Researcher: The target is a CopG family transcriptional regulator from Campylobacterales, or possibly one domain of it: MKKTLFLTLVAATLSYAQMAKEMTVYKTPYCGCCGEWVKAMKKEGFKINTIVKNDINDIKQQNGITAGTSSCHTALIDGYVIEGHVDYSAIKRLLTDKPKDVKGLTVPGMVVGSPGMEMGNKKDPYNILAIKKDGTTEIYEKH

The starting design is a 74-residue minibinder: EYDFEKLSFEQMRKLFEIIKEKHGLNVYFKLFSLYWPYYRYEKEGKGDKKLYELAKKEMDKLYKEYKEEVKEVQ

Computed backbone of the complex, before any changes:
């Protein structure tokens, strides 16, 4: 009896989105704000693999991070580099749009009030920069 | 003596800008990364106590390297 092959494909189960994108985060052992950023990303649904090293400059160089785009931690997800305290909404948009000319996002430096850098009610303005594959940068979001 | 614990938040921000200009990004990231868990726990009662204790110990070691810069913001 070979006529009952097609189970109902139950495509309905596919509406369950696979939200557990894995992000690898490189940070130093002393970076508390890096740890708070990781907690915020976990809360938003990322699976985080944290790699603790005393020096992460090699990872930055391997991923096209320069002095002008550098921050306290470097994360890798889905082929993109996420440098520093980048907002979840920007990362989500990047992973949805999958722009072909972008290598990653950065919030350079350590900006008071950015995600994981909360210090009371203080918030300094900052830009999230897109790092282009040609090595240039452009404003991705203004904050 | 000189004591990071006695600096106000605004004095610490000024210190970090001086450190960045005089000593470069790696030193700046290191110092600010240590100060942040110290500040959160000491000033706001938030964060991981073990991380705070480690950060405080490391800051006690480093403050004498930058005592002239600490003096500049006081």

Where does it sit?

Modeller: Mostly on loops, around target residues 29–33, 67–72 and 109–124. The binder's helix 2 makes most of the contacts, with F29, F32 and W36 lying against a surface rich in cysteine, glycine and methionine. From helix 1, F9 rests on target V112, M119 and K122, and R13 forms a salt bridge with target D124.

All structures and outcomes here come from prediction, not measurement. Each trial is compared with the reference, the best design so far.

Researcher: Would Y28R, in helix 2, count as an affinity-maturing mutation?

Modeller: No, it sharply erodes predicted affinity. Y28 packs against target M110, and with arginine the binder cannot be placed with confidence. A flexible, charged side chain is probably a poor partner for that nonpolar methionine.

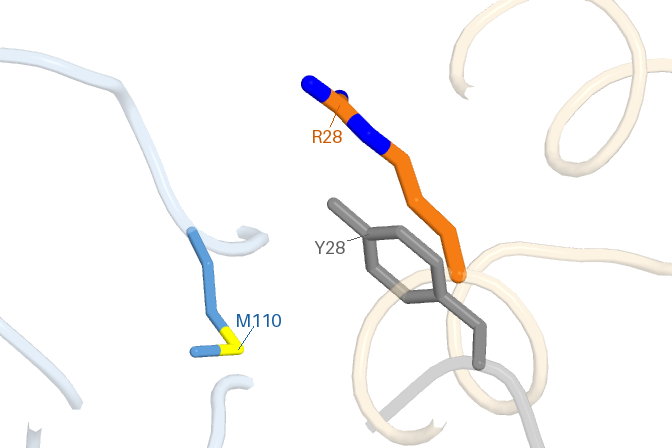
Y28R beside target M110, with the old side chain gray, the new one orange and target residues blue. Throughout, dashed lines are the polar contacts of just the one model drawn; only those that persist from model to model count as bonds in the text.

Researcher: Is E10Q/L34K likely to harm binding?

Modeller: Yes, it is predicted to be very harmful. E10, in helix 1, has no lasting target contact, while L34, in helix 2, lies against target Y30. The variant has no reliable pose. Putting a charge on that nonpolar contact may be the cause, but the mutations are not separated.

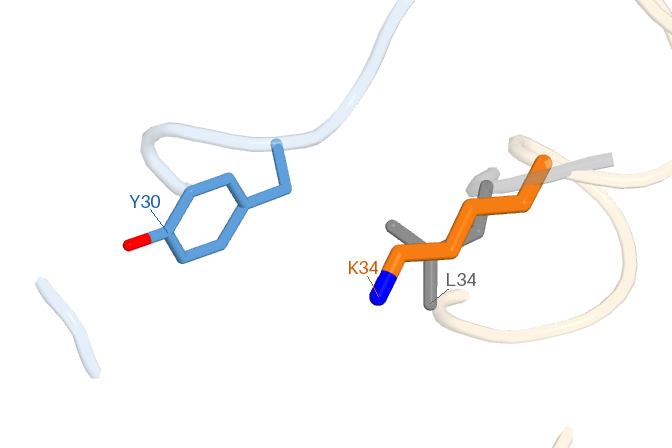
L34K beside target Y30.

Researcher: Would L34W compromise the binder's hold?

Modeller: Unlikely; the predicted hold stays about the same. Tryptophan meets target Y30 as leucine does. Binder Y28 also reaches target G109, and F32 reaches target V112, without a clear benefit.

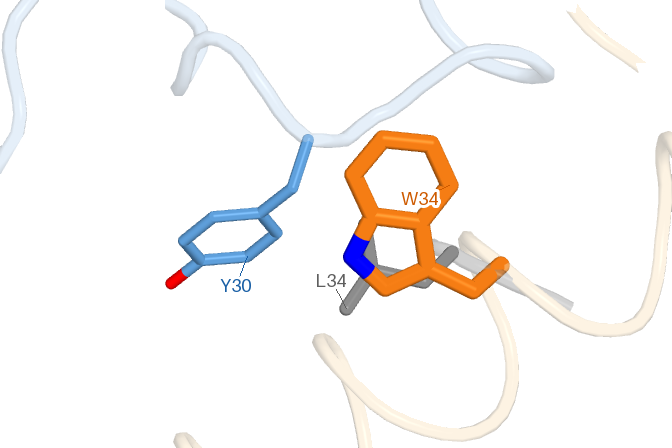
L34W beside target Y30.

Researcher: Does F9P give better affinity than the reference?

Modeller: No, predicted affinity is poorer. Proline gives up the ring's contacts with target V112, M119 and K122, and may also disturb helix 1. A new salt bridge from binder R40 to target E36 does not make up the loss.

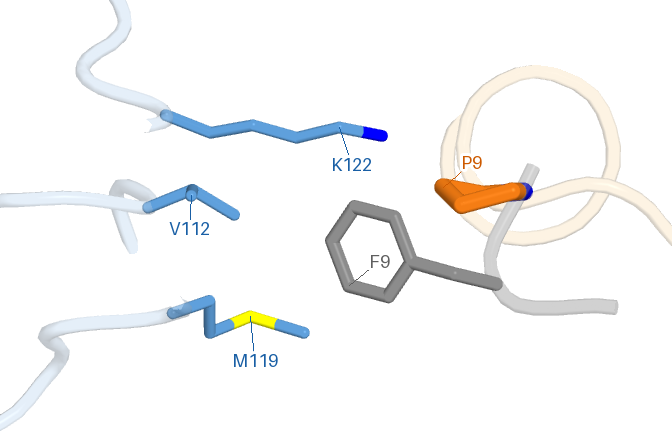
F9P with target V112, M119 and K122.

Researcher: Choose one label for L34F: beneficial, detrimental or neutral.

Modeller: Neutral, by prediction. Phenylalanine keeps the contact with target Y30, while binder F9 slips off target V112. Position 34 seems to accept hydrophobic side chains of several sizes.

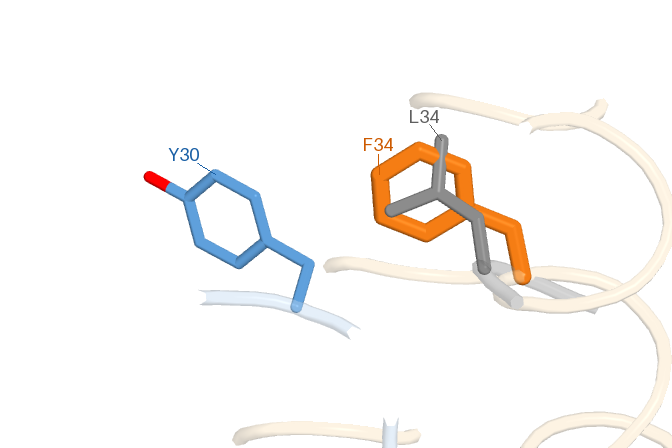
L34F beside target Y30.

Researcher: Is E58R, in helix 3, better, worse or the same for binding?

Modeller: About the same in the prediction. Glutamate lies against target Y30; arginine only grazes it, and binder S33 picks up a contact with that ring. Tolerance of a charge reversal suggests that position 58 contributes little.

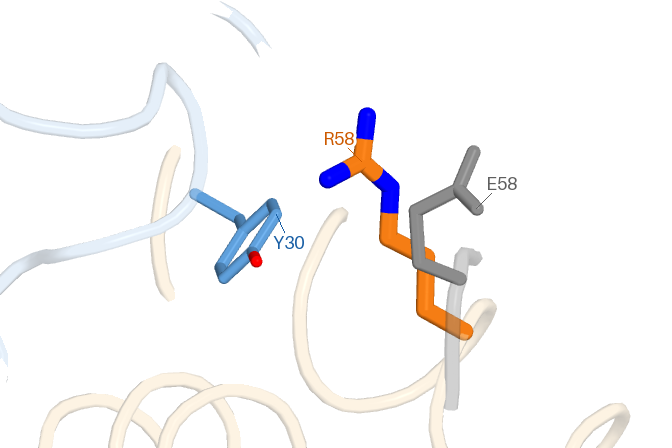
E58R beside target Y30.

Researcher: Would Y28N mature affinity?

Modeller: No, it lowers predicted affinity. The short, polar asparagine loses tyrosine's contact with target M110. Together with the arginine result, this suggests the methionine favors a broad ring beside it.

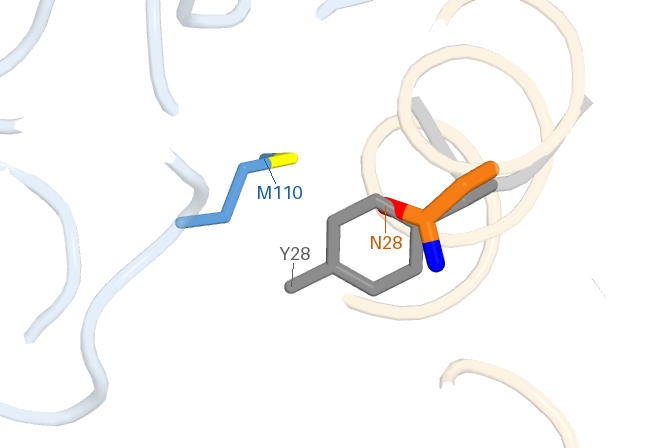
Y28N beside target M110.

Researcher: Is N26D/L34Y, both in helix 2, likely to be harmful?

Modeller: No, it is predicted to be beneficial, and it becomes the reference. N26 only brushes target N57, whereas aspartate hydrogen-bonds to it, a carboxylate being a good acceptor for an amide. Y34 keeps the packing on target Y30, and binder Y28 gains target G109. Other rings at 34 are neutral, which hints at D26, but this trial cannot divide the credit.

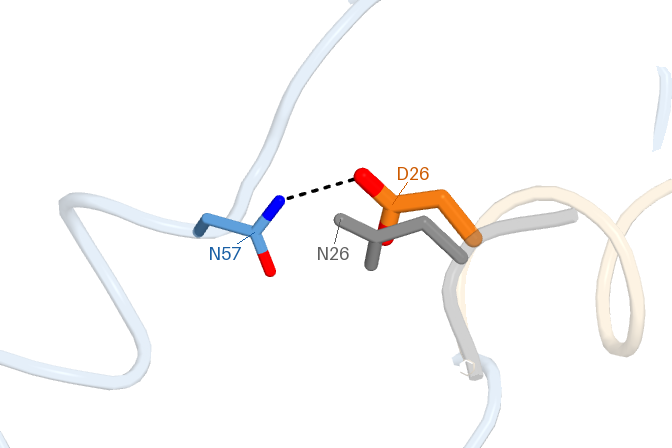
N26D beside target N57.

Researcher: Would F9Y/S33E compromise the hold?

Modeller: Yes, the predicted hold is far weaker, despite new hydrogen bonds. Y9 keeps target M119 and K122, regains target V112 and bonds to target D124. In helix 2, E33 keeps serine's contacts with target Y30 and C31, adding bonds to target T28 and the C31 backbone. However, binder F29, F32 and Y34 lose target C72, M119 and Y30, respectively. Glutamate may crowd the site or bury a charge, though either mutation could be responsible.

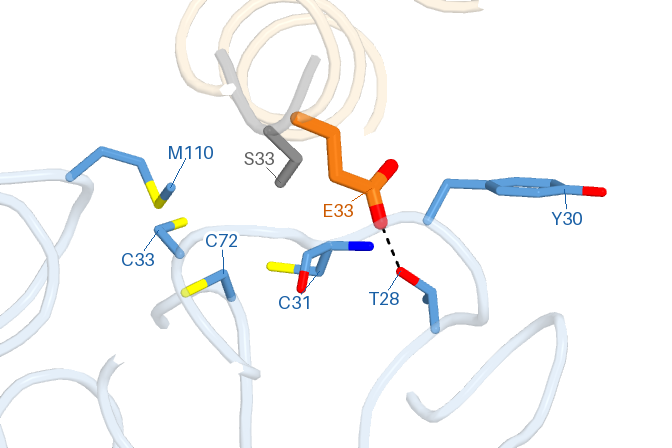
S33E with target T28, Y30, C31, C33, C72 and M110.

Researcher: Does F29V improve on the reference's affinity?

Modeller: No, predicted affinity is poorer. F29 spans target S70, S71, C72, G109 and M110, and valine keeps all but S70. Hydrogen bonds from binder D26 to target N57 and from W36 to the target E118 backbone also go, and binder R13 nears the like-charged target K122. The smaller side chain seems to let the binder settle differently.

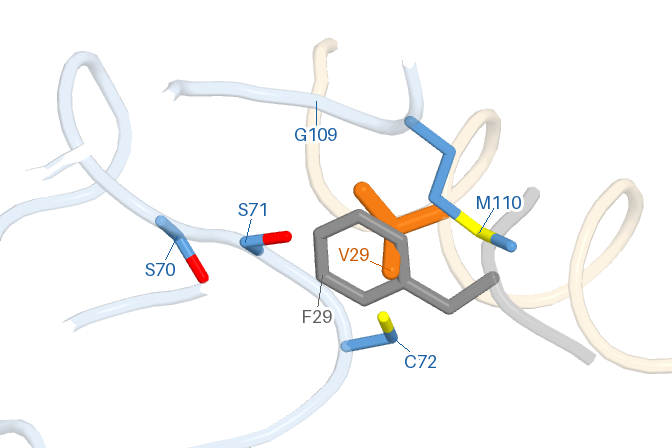
F29V with target S70, S71, C72, G109 and M110.

Researcher: Which label fits S33F: beneficial, detrimental or neutral?

Modeller: Detrimental, and strongly so in the prediction. Serine sits against target Y30 and C31. Phenylalanine touches target C31 and C72 instead, and binder F29 loses target S70. As with glutamate, the likely problem is too little room.

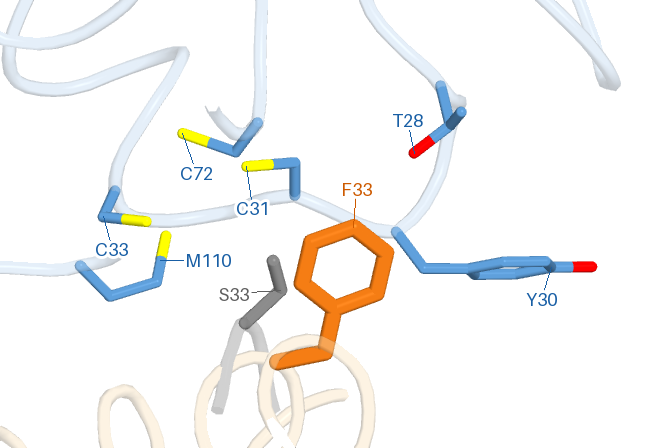
S33F with target T28, Y30, C31, C33, C72 and M110.

Researcher: Is L25F/Y35K better, worse or the same as the reference?

Modeller: Far worse, by prediction. In the reference these helix 2 residues pack on the target, L25 on A67 and Y35 on M119. The variant has no dependable pose. Added bulk at 25 or a charge beside the methionine could each be to blame.

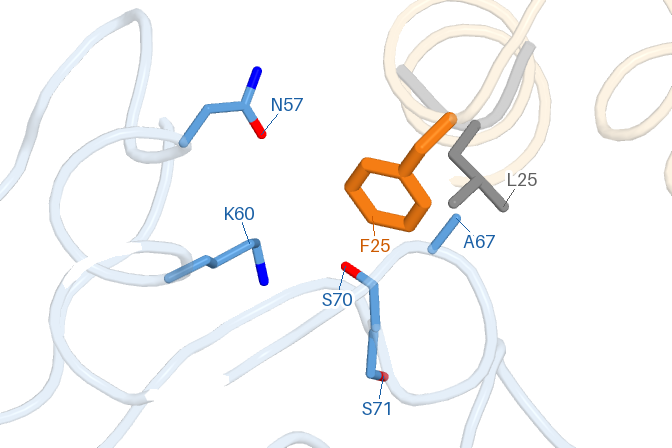
L25F with target N57, K60, A67, S70 and S71.

Researcher: Would D26R/R40K be an affinity-maturing change?

Modeller: No, predicted affinity falls steeply. Arginine at 26 loses the hydrogen bond to target N57, and its side chain cannot act as an acceptor. Further along helix 2, K40 trades arginine's packing on target E118 for a bond to its backbone. Binder Y28 also loses its packing on target M110. The change at 26 is more drastic, but is not isolated.

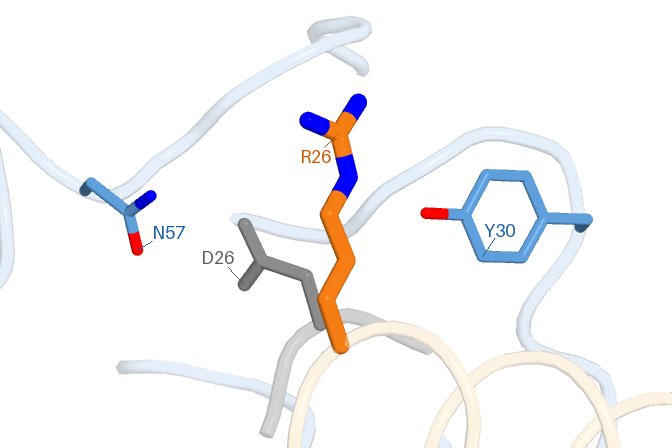
D26R with target Y30 and N57.

Researcher: Is Y28V/F32V likely to be harmful?

Modeller: Yes, it is expected to be very harmful. Y28 packs on target G109 and M110 and bonds to the M110 backbone; valine keeps none of this. V32 retains target M110 and M117 but loses M119, and binder D26 loses its bond to target N57. Nonpolar character alone seems insufficient without the rings' reach, though their separate shares are unknown.

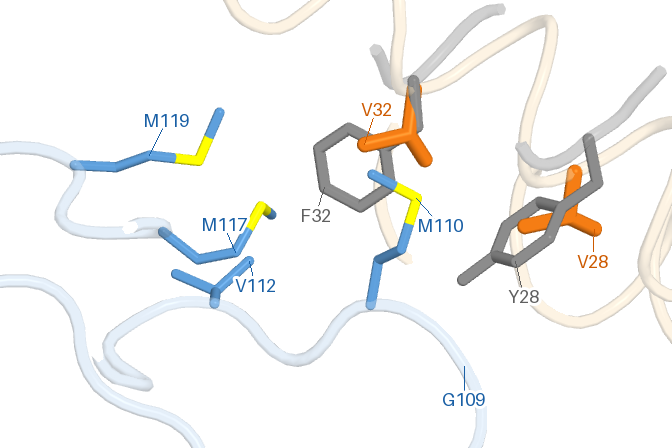
Y28V/F32V with target G109, M110, V112, M117 and M119.

Researcher: Would R13K/D26Y loosen the hold?

Modeller: Yes, severely, according to the prediction. The mutations replace R13, which pairs with target D124, and D26, which bonds to target N57, and no convincing pose emerges. Lysine keeps the charge but has less reach, while tyrosine is much bulkier than aspartate. Either could matter.

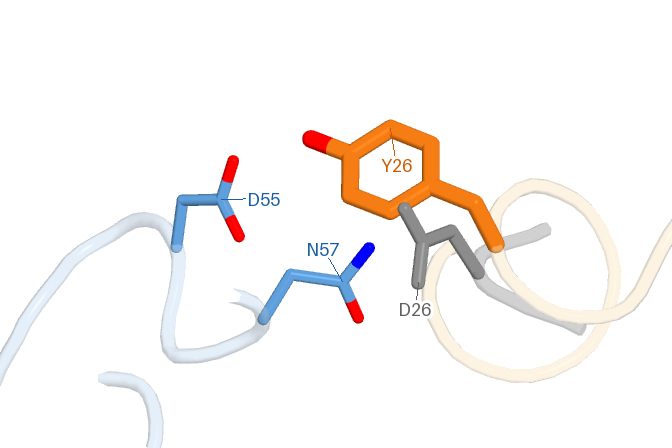
D26Y with target D55 and N57.

Researcher: Does P37N, in helix 2, give better affinity than the reference?

Modeller: Yes, much better predicted affinity, and it becomes the reference. Proline touches target G32 in the starting design but has no steady contact in the N26D/L34Y background. Asparagine hydrogen-bonds to the backbone of target Y30 and G32. Its amide appears well matched to that loop, and removing a mid-helix proline may help too. The gain comes even though binder Y28, F32 and S33 lose packing on target M110, M119 and C31, respectively.

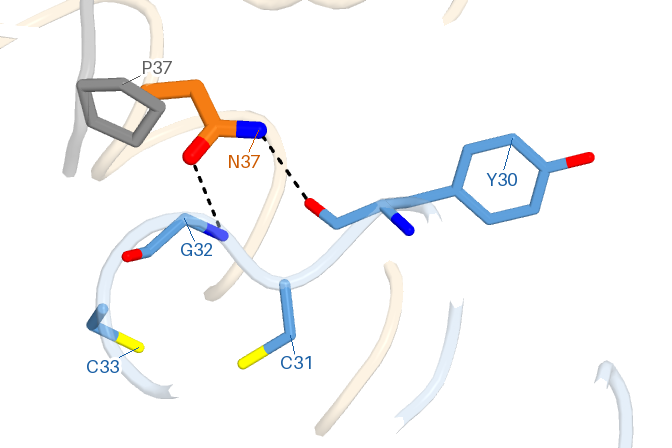
P37N with target Y30, C31, G32 and C33.

Researcher: Is F29V/Y35L beneficial, detrimental or neutral?

Modeller: Strongly detrimental, as modelled. V29 again misses target S70, and leucine at 35 loses tyrosine's contact with target M119. Binder L25 leaves target A67, and the D26 and W36 hydrogen bonds disappear, although R40 pairs with target E36. F29V alone is unfavorable on the earlier reference, so the cost of Y35L is uncertain.

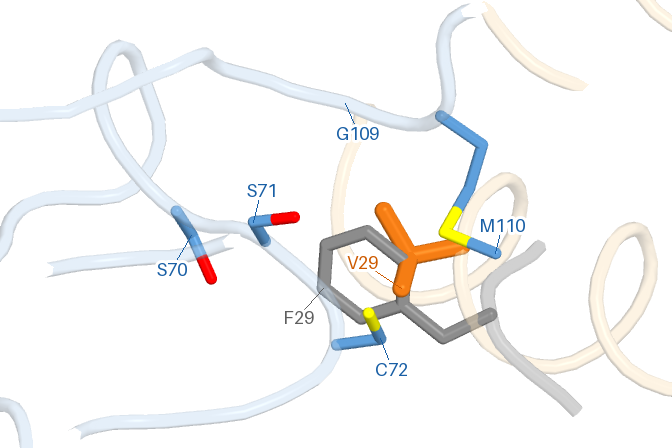
F29V with target S70, S71, C72, G109 and M110.

Researcher: Is D26S better, worse or the same?

Modeller: Worse, in the prediction. Serine only skims target Y30 and N57, losing aspartate's hydrogen bond to N57. Binder Y28 leaves target G109, and R40 shifts from target E118 to E36. This single mutation supports a role for D26 itself, probably through its reach and charge.

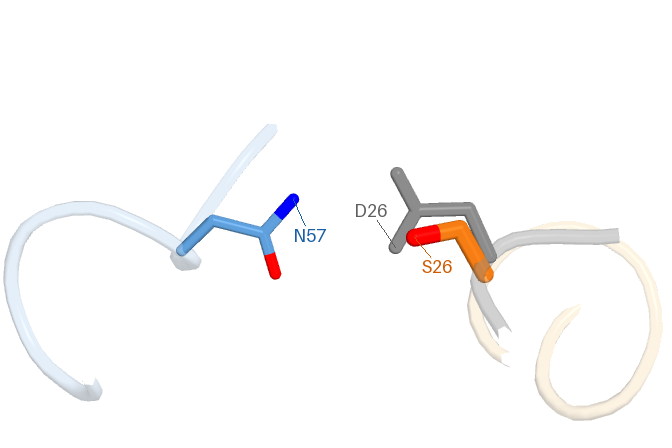
D26S beside target N57.

Researcher: Would F9V mature affinity?

Modeller: No, it greatly erodes predicted affinity. Phenylalanine covers target V112, M119 and K122, while valine scarcely reaches K122. Binder E44 loses its bond to the target G120 backbone, although Y39 gains one, and R13 approaches the like-charged target K122. As with proline, a small side chain seems unable to cover this patch.

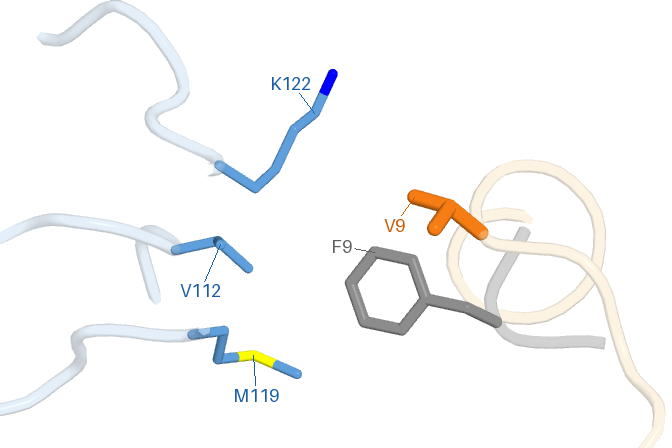
F9V with target V112, M119 and K122.

Researcher: Which design is best overall?

Modeller: The one carrying N26D/L34Y/P37N. It is predicted to bind far better than the start, with a confidently modelled interface: EYDFEKLSFEQMRKLFEIIKEKHGLDVYFKLFSYYWNYYRYEKEGKGDKKLYELAKKEMDKLYKEYKEEVKEVQ

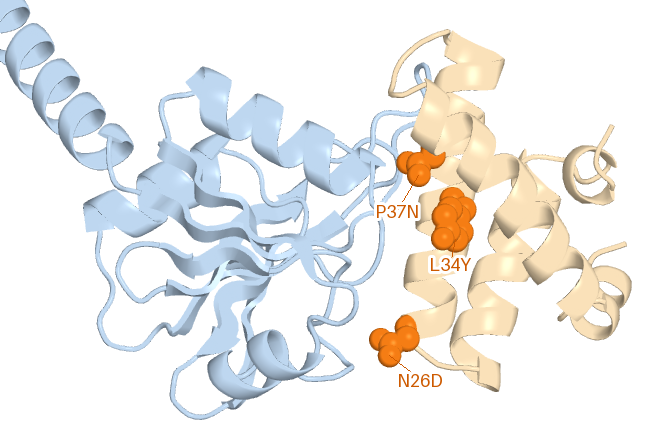
The final complex, with the target pale blue, the binder pale orange and side chains that differ from the start as orange spheres.

Researcher: What does this target want from a binder?

Modeller: The predictions favor aromatic rings over its methionine-rich loops: F9 on target V112, M119 and K122, Y28 by target G109 and M110, and F29 across target S70 to C72, G109 and M110. Binder F32, Y35, W36 and Y39 extend that cover and L25 meets target A67, though none is changed on its own.

They also favor well-placed polar groups, above all N37 for the backbone of target Y30 and G32, and D26 for target N57. The R13 salt bridge to target D124 persists in the best design. Binder position 33 appears to need a small side chain, 34 accepts leucine or an aromatic ring against target Y30, and 58 tolerates either charge.

The predictions disfavor shrinking the rings at 9, 28 or 29, putting a charge at 28, adding bulk at 33 and replacing D26. Extra hydrogen bonds do not guarantee a predicted gain, as F9Y/S33E shows, so each needs judging together with the packing around it.